Mutations in a nanobody designed against a Pseudoalteromonas luteoviolacea carrier domain-containing protein

Target sequence: MINKEQVTDIVYNAICAYLDVERAELSDTSQLEDEWQLDSTEMVCVAVDMEKELGFKLRGLKFSELETISDVINEVLRIADLHEAQERAAEVV

Starting nanobody, numbered sequentially along the chain: QVQLQESGGGLVQPGGSLRLSCAASGSGFPPFIMGWYRQPPGKQREWVATILIDGYPYYADSVKGRFAISRDNAKNTVYLQMNDLKPEDTAVYYCNALEGRRRSWGQGTQVTVSS

Here is the predicted structure of the unmutated complex.
Amino acid sequence: MINKEQVTDIVYNAICAYLDVERAELSDTSQLEDEWQLDSTEMVCVAVDMEKELGFKLRGLKFSELETISDVINEVLRIADLHEAQERAAEVV
Amino acid sequence: QVQLQESGGGLVQPGGSLRLSCAASGSGFPPFIMGWYRQPPGKQREWVATILIDGYPYYADSVKGRFAISRDNAKNTVYLQMNDLKPEDTAVYYCNALEGRRRSWGQGTQVTVSS
């Protein structure tokens, strides 16, 4: 079961690795495109890296709605919760 | 560095369709991430669609349901099928490829949707 703290760490680590910056340079309010010049295609690249840590695909991630790092964290958490619910439903059957 | 060449642009009436192609060369492997951007007249470039090497697509909300991105890795080519075209789709369309942090752009192909 993955929680908000784990998702937060995964998101920051992937973005930091892509940008080659220290975590202290970023915050939940950091603007992905306006401040850091990460566009939607680059965020797809970041998402693929996050999938490796998560162990599942981030299918359905709404890249056009992601303005800040907080937006990324919340969207990843939403998909992680959906993934876990699907896994629990399959185990009950 | 991969070189990209777009084709398939042109003039079309509203409601019409066009298919864009982008051939990639200069690399031994298909780029992991390829996509399309567009620049409408007098506006900044905007994202349209992105496709992963396994064929999974992502779309901007403004084109979802009307455009379809696909790729043929054997031909090192990405496609954009554009249906139900609207005047606001008028733009220069740019292919791009992303290999790590190295981004490559094509020269663009003009799409004009007008009566």

Every structure here is modelled, and each effect on binding comes from a computed assessment of the interface, not from an experiment.

1. The first candidate carries N96L/L98S/R101M in CDR3. N96 grazes target T41, L98 packs against target T41, E42 and C45, and R101 lies on target Y18 while hydrogen-bonding to the backbone of target A17 and Y18. The candidate scores far below the starting design. No reliable pose emerges. Losing both the leucine's bulk and the arginine's hydrogen bonds may loosen CDR3, but the three effects cannot be separated.

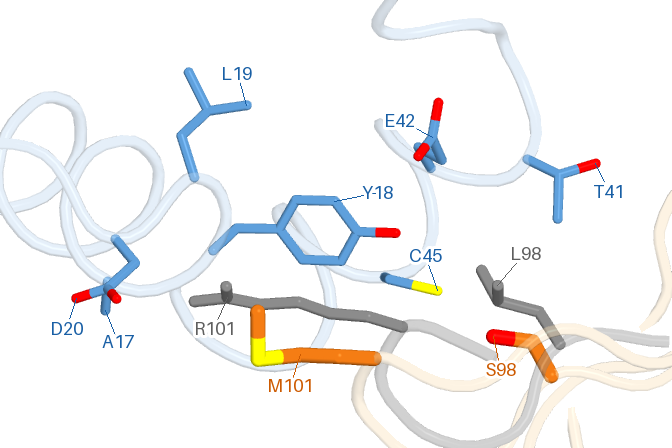
R101M and L98S near target A17, Y18, T41, E42 and C45, with old side chains gray, new ones orange and target residues blue. Here and below, any dashes link polar atoms that lie close in one sampled model; only those that persist from model to model count as bonds in the text.

2. T50P/R101K alters that same arginine along with CDR2 residue T50, which hydrogen-bonds to target T41 and rests on target V44. It too scores far below the starting design, and cannot be placed with confidence. Proline may distort the strand, and lysine keeps the charge but lacks arginine's flat hydrogen-bonding group.

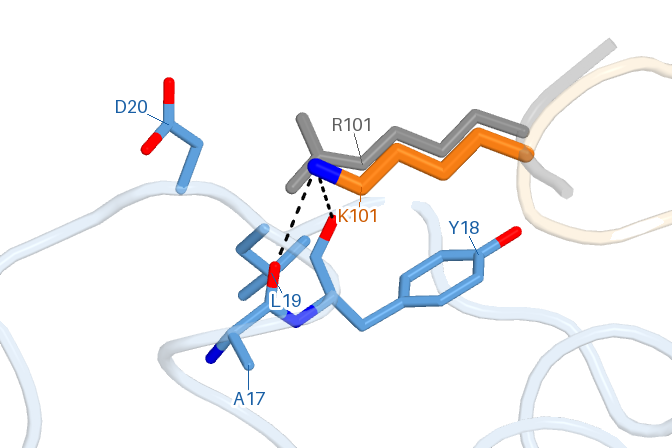
R101K beside target A17, Y18, L19 and D20.

3. L52V/Y56S/P57G lies within CDR2. L52 packs against target V44 and V48, Y56 lies on target R59 and hydrogen-bonds to the backbone of target G60, and P57 has no stable partner. The candidate scores above the starting design and becomes the best design so far. V52 only brushes the two valines, G57 stays free, and S56 hydrogen-bonds to target K57. Binder Y58 gains a hydrogen bond to target E51, and R101 a salt bridge to target E42, while F32, I33 and Y37 lose some packing. Smaller side chains may let the nanobody settle into better polar pairings.

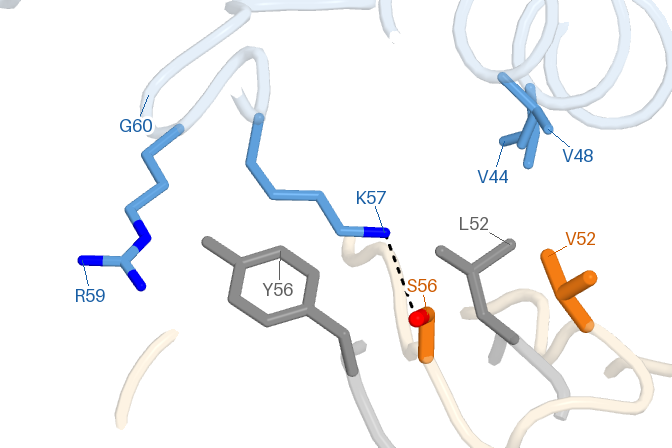
L52V and Y56S with target V44, V48, K57, R59 and G60.

4. I33V shortens a CDR1 side chain that packs against target C45. This scores above the best design so far and is carried forward. V33 keeps the contact and neighbouring F32 now reaches the same cysteine, although binder D61 loses a hydrogen bond to target S64. Removing a methyl group may allow a closer fit against this helix.

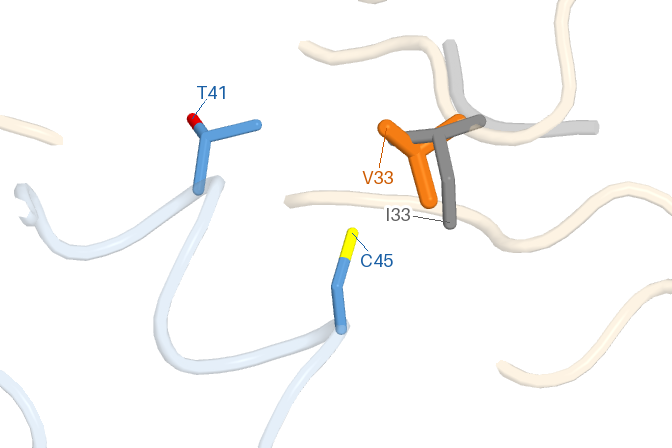
I33V next to target T41 and C45.

5. In CDR3, G100R replaces a glycine that just brushes target Y18. The result scores below the best design so far. The arginine finds no lasting partner, so any cost may lie in the loop's conformation rather than in a contact.

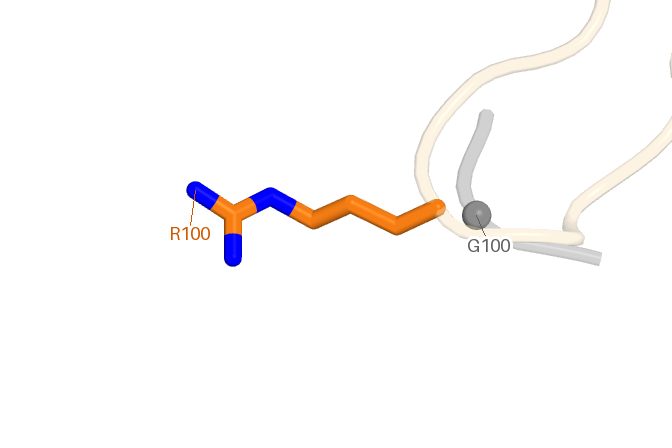
G100R, with no target residue near enough to be drawn.

6. T50P/Y58G changes two CDR2 residues that sit on target V44. Y58 also packs against target E51 and F63 and hydrogen-bonds to that glutamate. The pair scores far below the best design so far. The nanobody docks differently, with P50 on target A24 and E25 and G58 grazing target A24. Both mutations remove support around target V44, which plausibly explains the move.

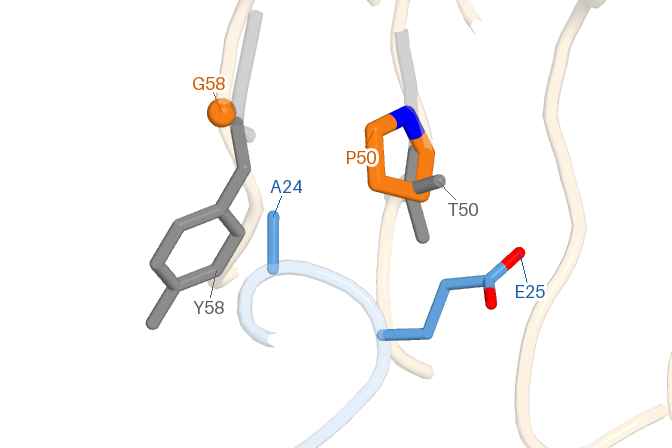
Y58G and T50P near target A24 and E25, with the old binder superposed on the new pose.

7. G57P restores the original proline at a position with no steady target contact. It scores level with the best design so far, and the glycine is kept. The proline makes no contact either, which suggests that the gain in candidate 3 comes from L52V, Y56S or both.

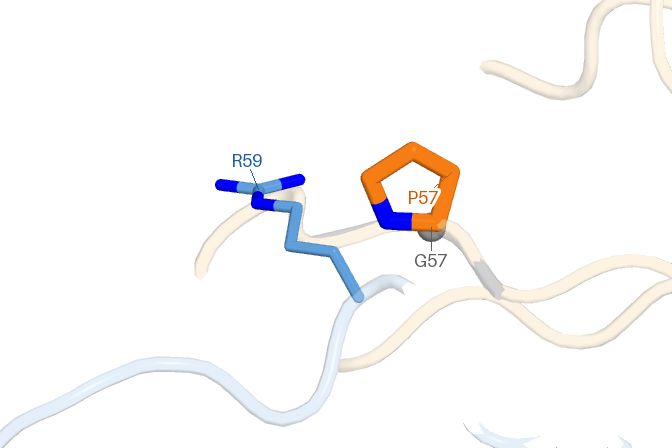
G57P in the vicinity of target R59.

8. F32W enlarges a CDR1 ring that rests on target C45. The score is essentially unchanged, and the mutation is not retained. W32 has no steady contact, while framework W47 picks up target V44. Either the two changes offset each other or position 32 contributes little.

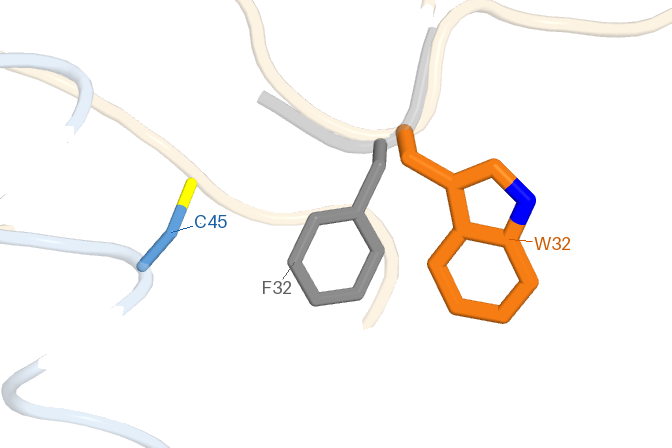
F32W with target C45.

9. L98F puts an aromatic ring in place of the leucine lying on target T41 and E42. This candidate scores far below the best design so far. F98 keeps both contacts and adds target C45, and binder W47 and T50 gain hydrogen bonds to target T41. However, binder Y58 loses its hydrogen bond to target E51, and R101 its salt bridge to target E42. The ring probably pushes the interface out of register at a cost that extra contacts cannot repay.

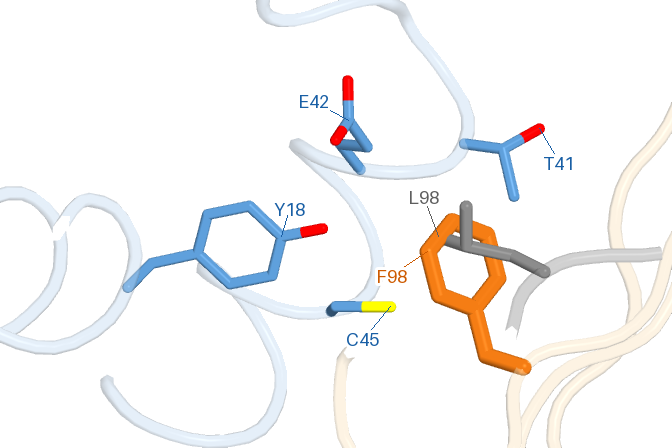
L98F among target Y18, T41, E42 and C45.

10. Y58S/G100F removes the tyrosine spanning target V44, E51 and F63, and replaces the glycine near target Y18. It scores about even with the best design so far and is not adopted. The pose is a different one, with S58 on target E25 and F100 packing against target Q37 and hydrogen-bonding to it through the backbone. The tie therefore does not show that the original site can do without Y58.

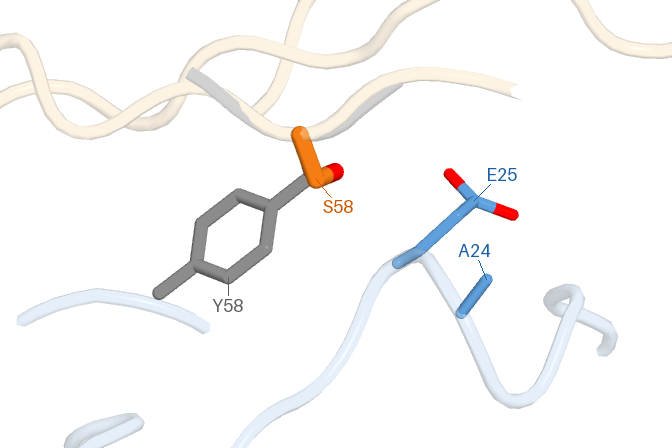
Y58S near target A24 and E25, with the old binder overlaid on the new pose.

11. T50M/Y58I/R103N changes the two CDR2 residues on target V44, together with a CDR3 arginine that forms salt bridges to target D39 and E42. The combination scores far below the best design so far and yields no dependable pose. Isoleucine cannot supply the tyrosine's hydrogen bond and methionine may crowd position 50, but no single mutation can be blamed.

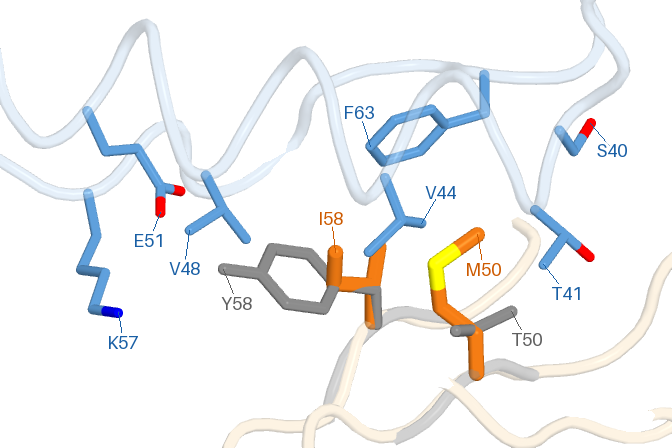
Y58I and T50M facing target T41, V44, V48, E51 and F63, with the variant superposed on the earlier design's pose.

12. P31I/R103S replaces a CDR1 proline that has no steady contact and the arginine paired with target D39 and E42. Scoring above the best design so far, it takes that design's place. Neither new residue holds a contact. Binder W47 gains packing on target V44, while F32 leaves target C45 and Y37 loses its hydrogen bond to target D39. The contacts do not readily explain the gain or assign it to either mutation, but the R103 salt bridges appear dispensable.

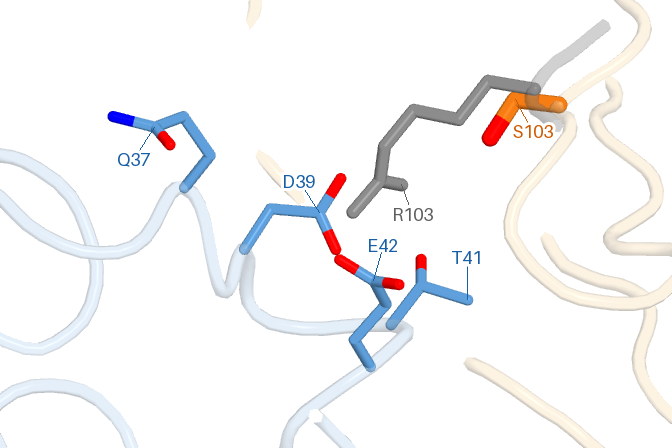
R103S opposite target Q37, D39, T41 and E42.

13. L98I/R101A alters the leucine on target T41 and E42 and the arginine that lies on target Y18 and pairs with target E42. It scores far below the best design so far. I98 touches target T41, E42 and C45, but A101 reaches nothing. Binder W47 also loses target V44, and Y58 loses target V48. Alanine offers neither charge nor reach, a likely part of the cost.

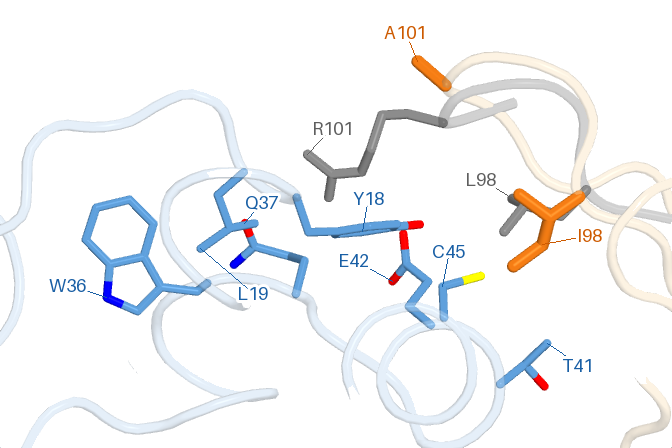
L98I and R101A with target Y18, L19, T41, E42 and C45.

14. T50S/Y59W changes the threonine on target V44 and a binder tyrosine that skims target F63. The score falls below that of the best design so far. S50 only grazes target T41 and V44, and W59 has no stable partner. Binder V33 slides from target C45 to T41 and W47 leaves target V44, despite new contacts from F32 and N96. The threonine's methyl group may help seat the interface, though Y59W could also contribute.

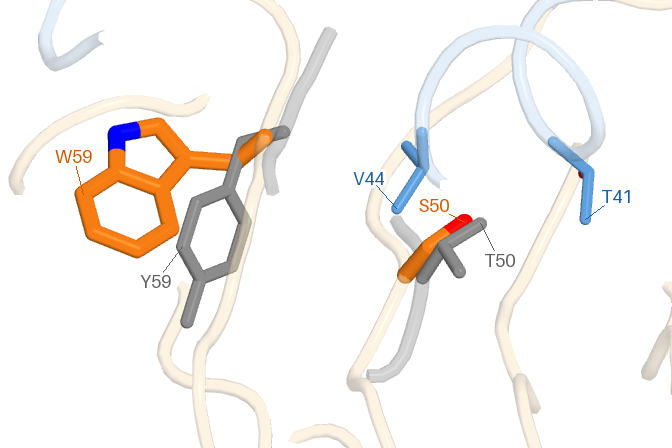
T50S and Y59W with target T41 and V44.

15. D54Y replaces the CDR2 aspartate that forms a salt bridge with target K57. On its own, it scores far below the best design so far, and no trustworthy pose is found. A bulky, neutral ring probably makes a poor substitute for a compact negative charge beside this lysine.

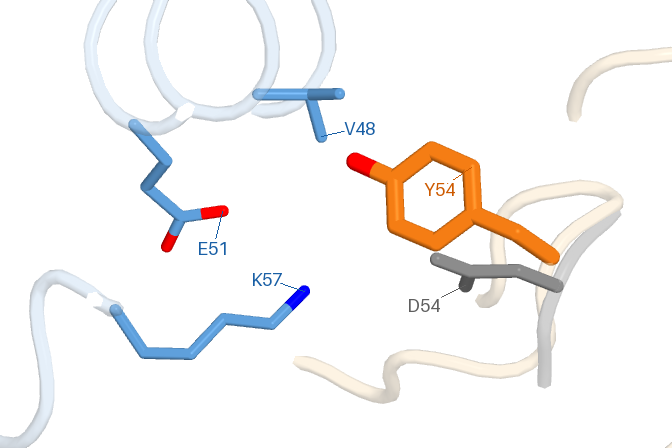
D54Y near target V48, E51 and K57, with the variant overlaid on the earlier design's pose.

16. T50V/G100D removes the hydroxyl from the threonine on target V44 and adds a charge at the glycine near target Y18. The candidate scores far below the best design so far. V50 packs against target T41 and V44, while D100 has no steady partner. Binder F32 regains target C45, but V33, W47 and Y58 each lose a packing contact. An aspartate near the target's acidic residues may be unfavorable, as may the lost hydroxyl.

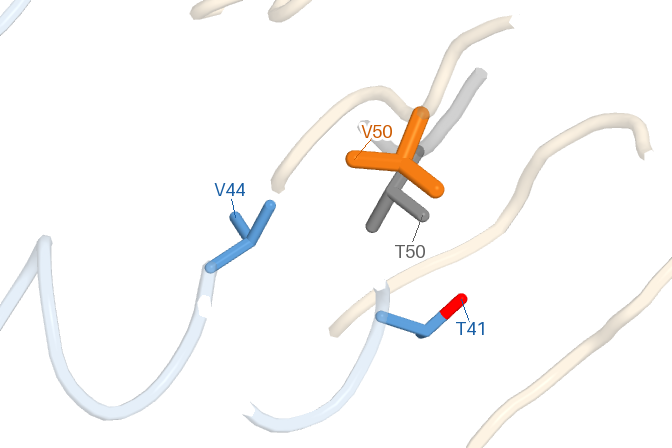
T50V against target T41 and V44.

17. D54S/S56P/N96D changes both binder residues that hold target K57, and the asparagine grazing target T41. It scores far below the best design so far. The pose shifts, leaving S54 without a partner, P56 on target R59 and D96 still just touching target T41. Releasing the lysine is a likely cause, consistent with D54Y, although the other changes may add to it.

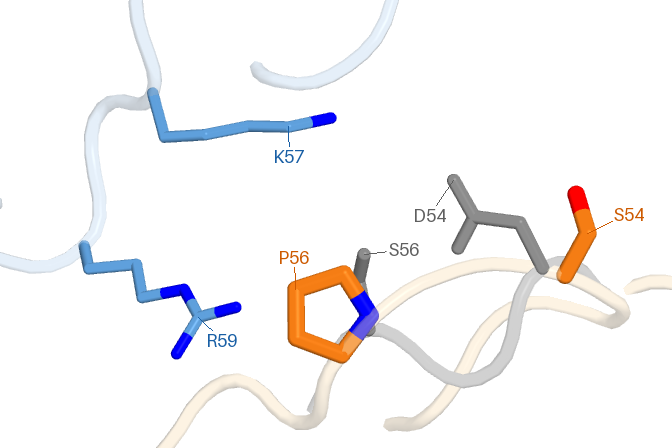
S56P and D54S beside target K57 and R59.

18. Y58N replaces the tyrosine that now covers target V44, V48 and F63 and hydrogen-bonds to target E51. This single mutation scores far below the best design so far, with no confident placement on the target. Asparagine is polar, but probably too short to cover the hydrophobic patch and reach the glutamate.

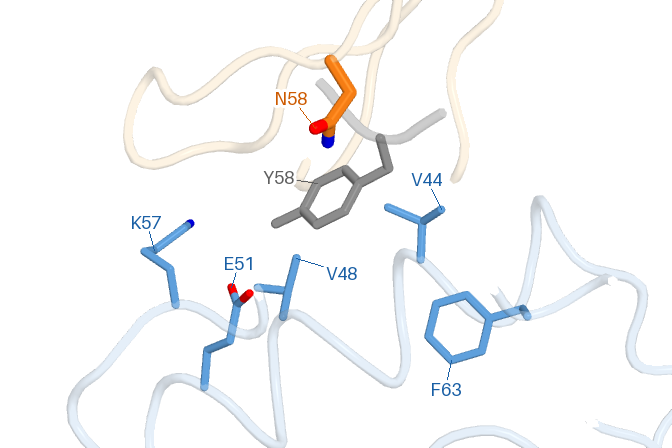
Y58N with target V44, V48, E51, K57 and F63.

19. L98I, now alone, moves the branch point of the side chain lying on target T41 and E42. It scores below the best design so far. I98 retains only target T41, and binder W47 loses target V44, suggesting that leucine's shape fits better. The drop is smaller than in candidate 13, which points to an additional cost from R101A there.

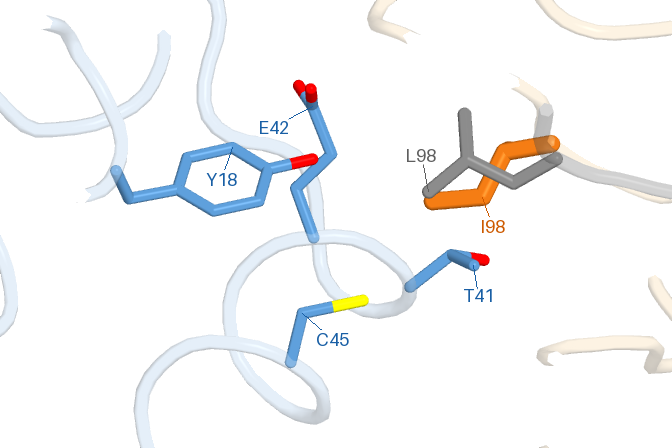
L98I alongside target Y18, T41, E42 and C45.

The best design overall is candidate 12, which carries P31I/I33V/L52V/Y56S/P57G/R103S. It scores far above the starting design, and its interface is predicted with confidence.

Its sequence is: QVQLQESGGGLVQPGGSLRLSCAASGSGFPIFVMGWYRQPPGKQREWVATIVIDGSGYYADSVKGRFAISRDNAKNTVYLQMNDLKPEDTAVYYCNALEGRRSSWGQGTQVTVSS

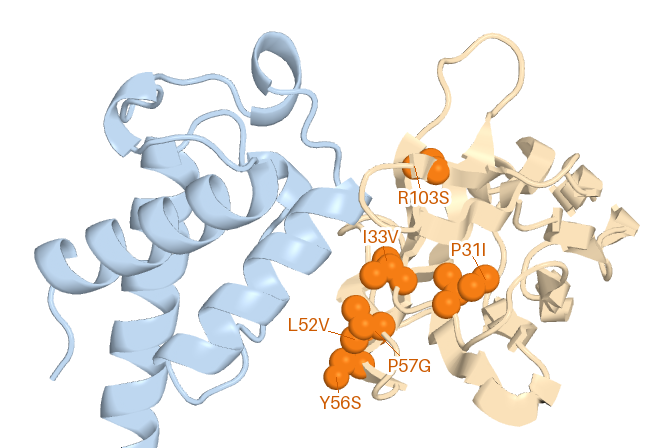
The whole final complex, with the target pale blue, the binder pale orange and side chains that differ from the start as orange spheres.

The predictions favor a binder that covers the target's hydrophobic V44, V48 and F63 while pairing with the charges around them. Tyrosine at binder position 58 does both, packing on all three and hydrogen-bonding to target E51. Binder W47 and T50 complete the cover of target V44, and valine at 33 is preferred to isoleucine against target C45. Target K57 is best met by aspartate at 54, supported by serine at 56. In CDR3, the predictions favor leucine at 98 on target T41 and E42, and arginine at 101 to lie on target Y18 and pair with target E42. Binder framework residues add hydrogen bonds, from Y37 to target T41, D61 to target S64 and K64 to the backbone of target L61.

Binder positions 32 and 57 tolerate the alternatives tried, and 103 need not be charged. The changes to avoid are shrinking Y58, removing the charge of D54 or R101, placing phenylalanine or isoleucine at 98, and putting a charge at 100. Every candidate that replaces T50 also scores lower, though always alongside other mutations. Throughout, predicted binding appears to depend more on side chains that fit and preserve the key polar pairs than on added bulk.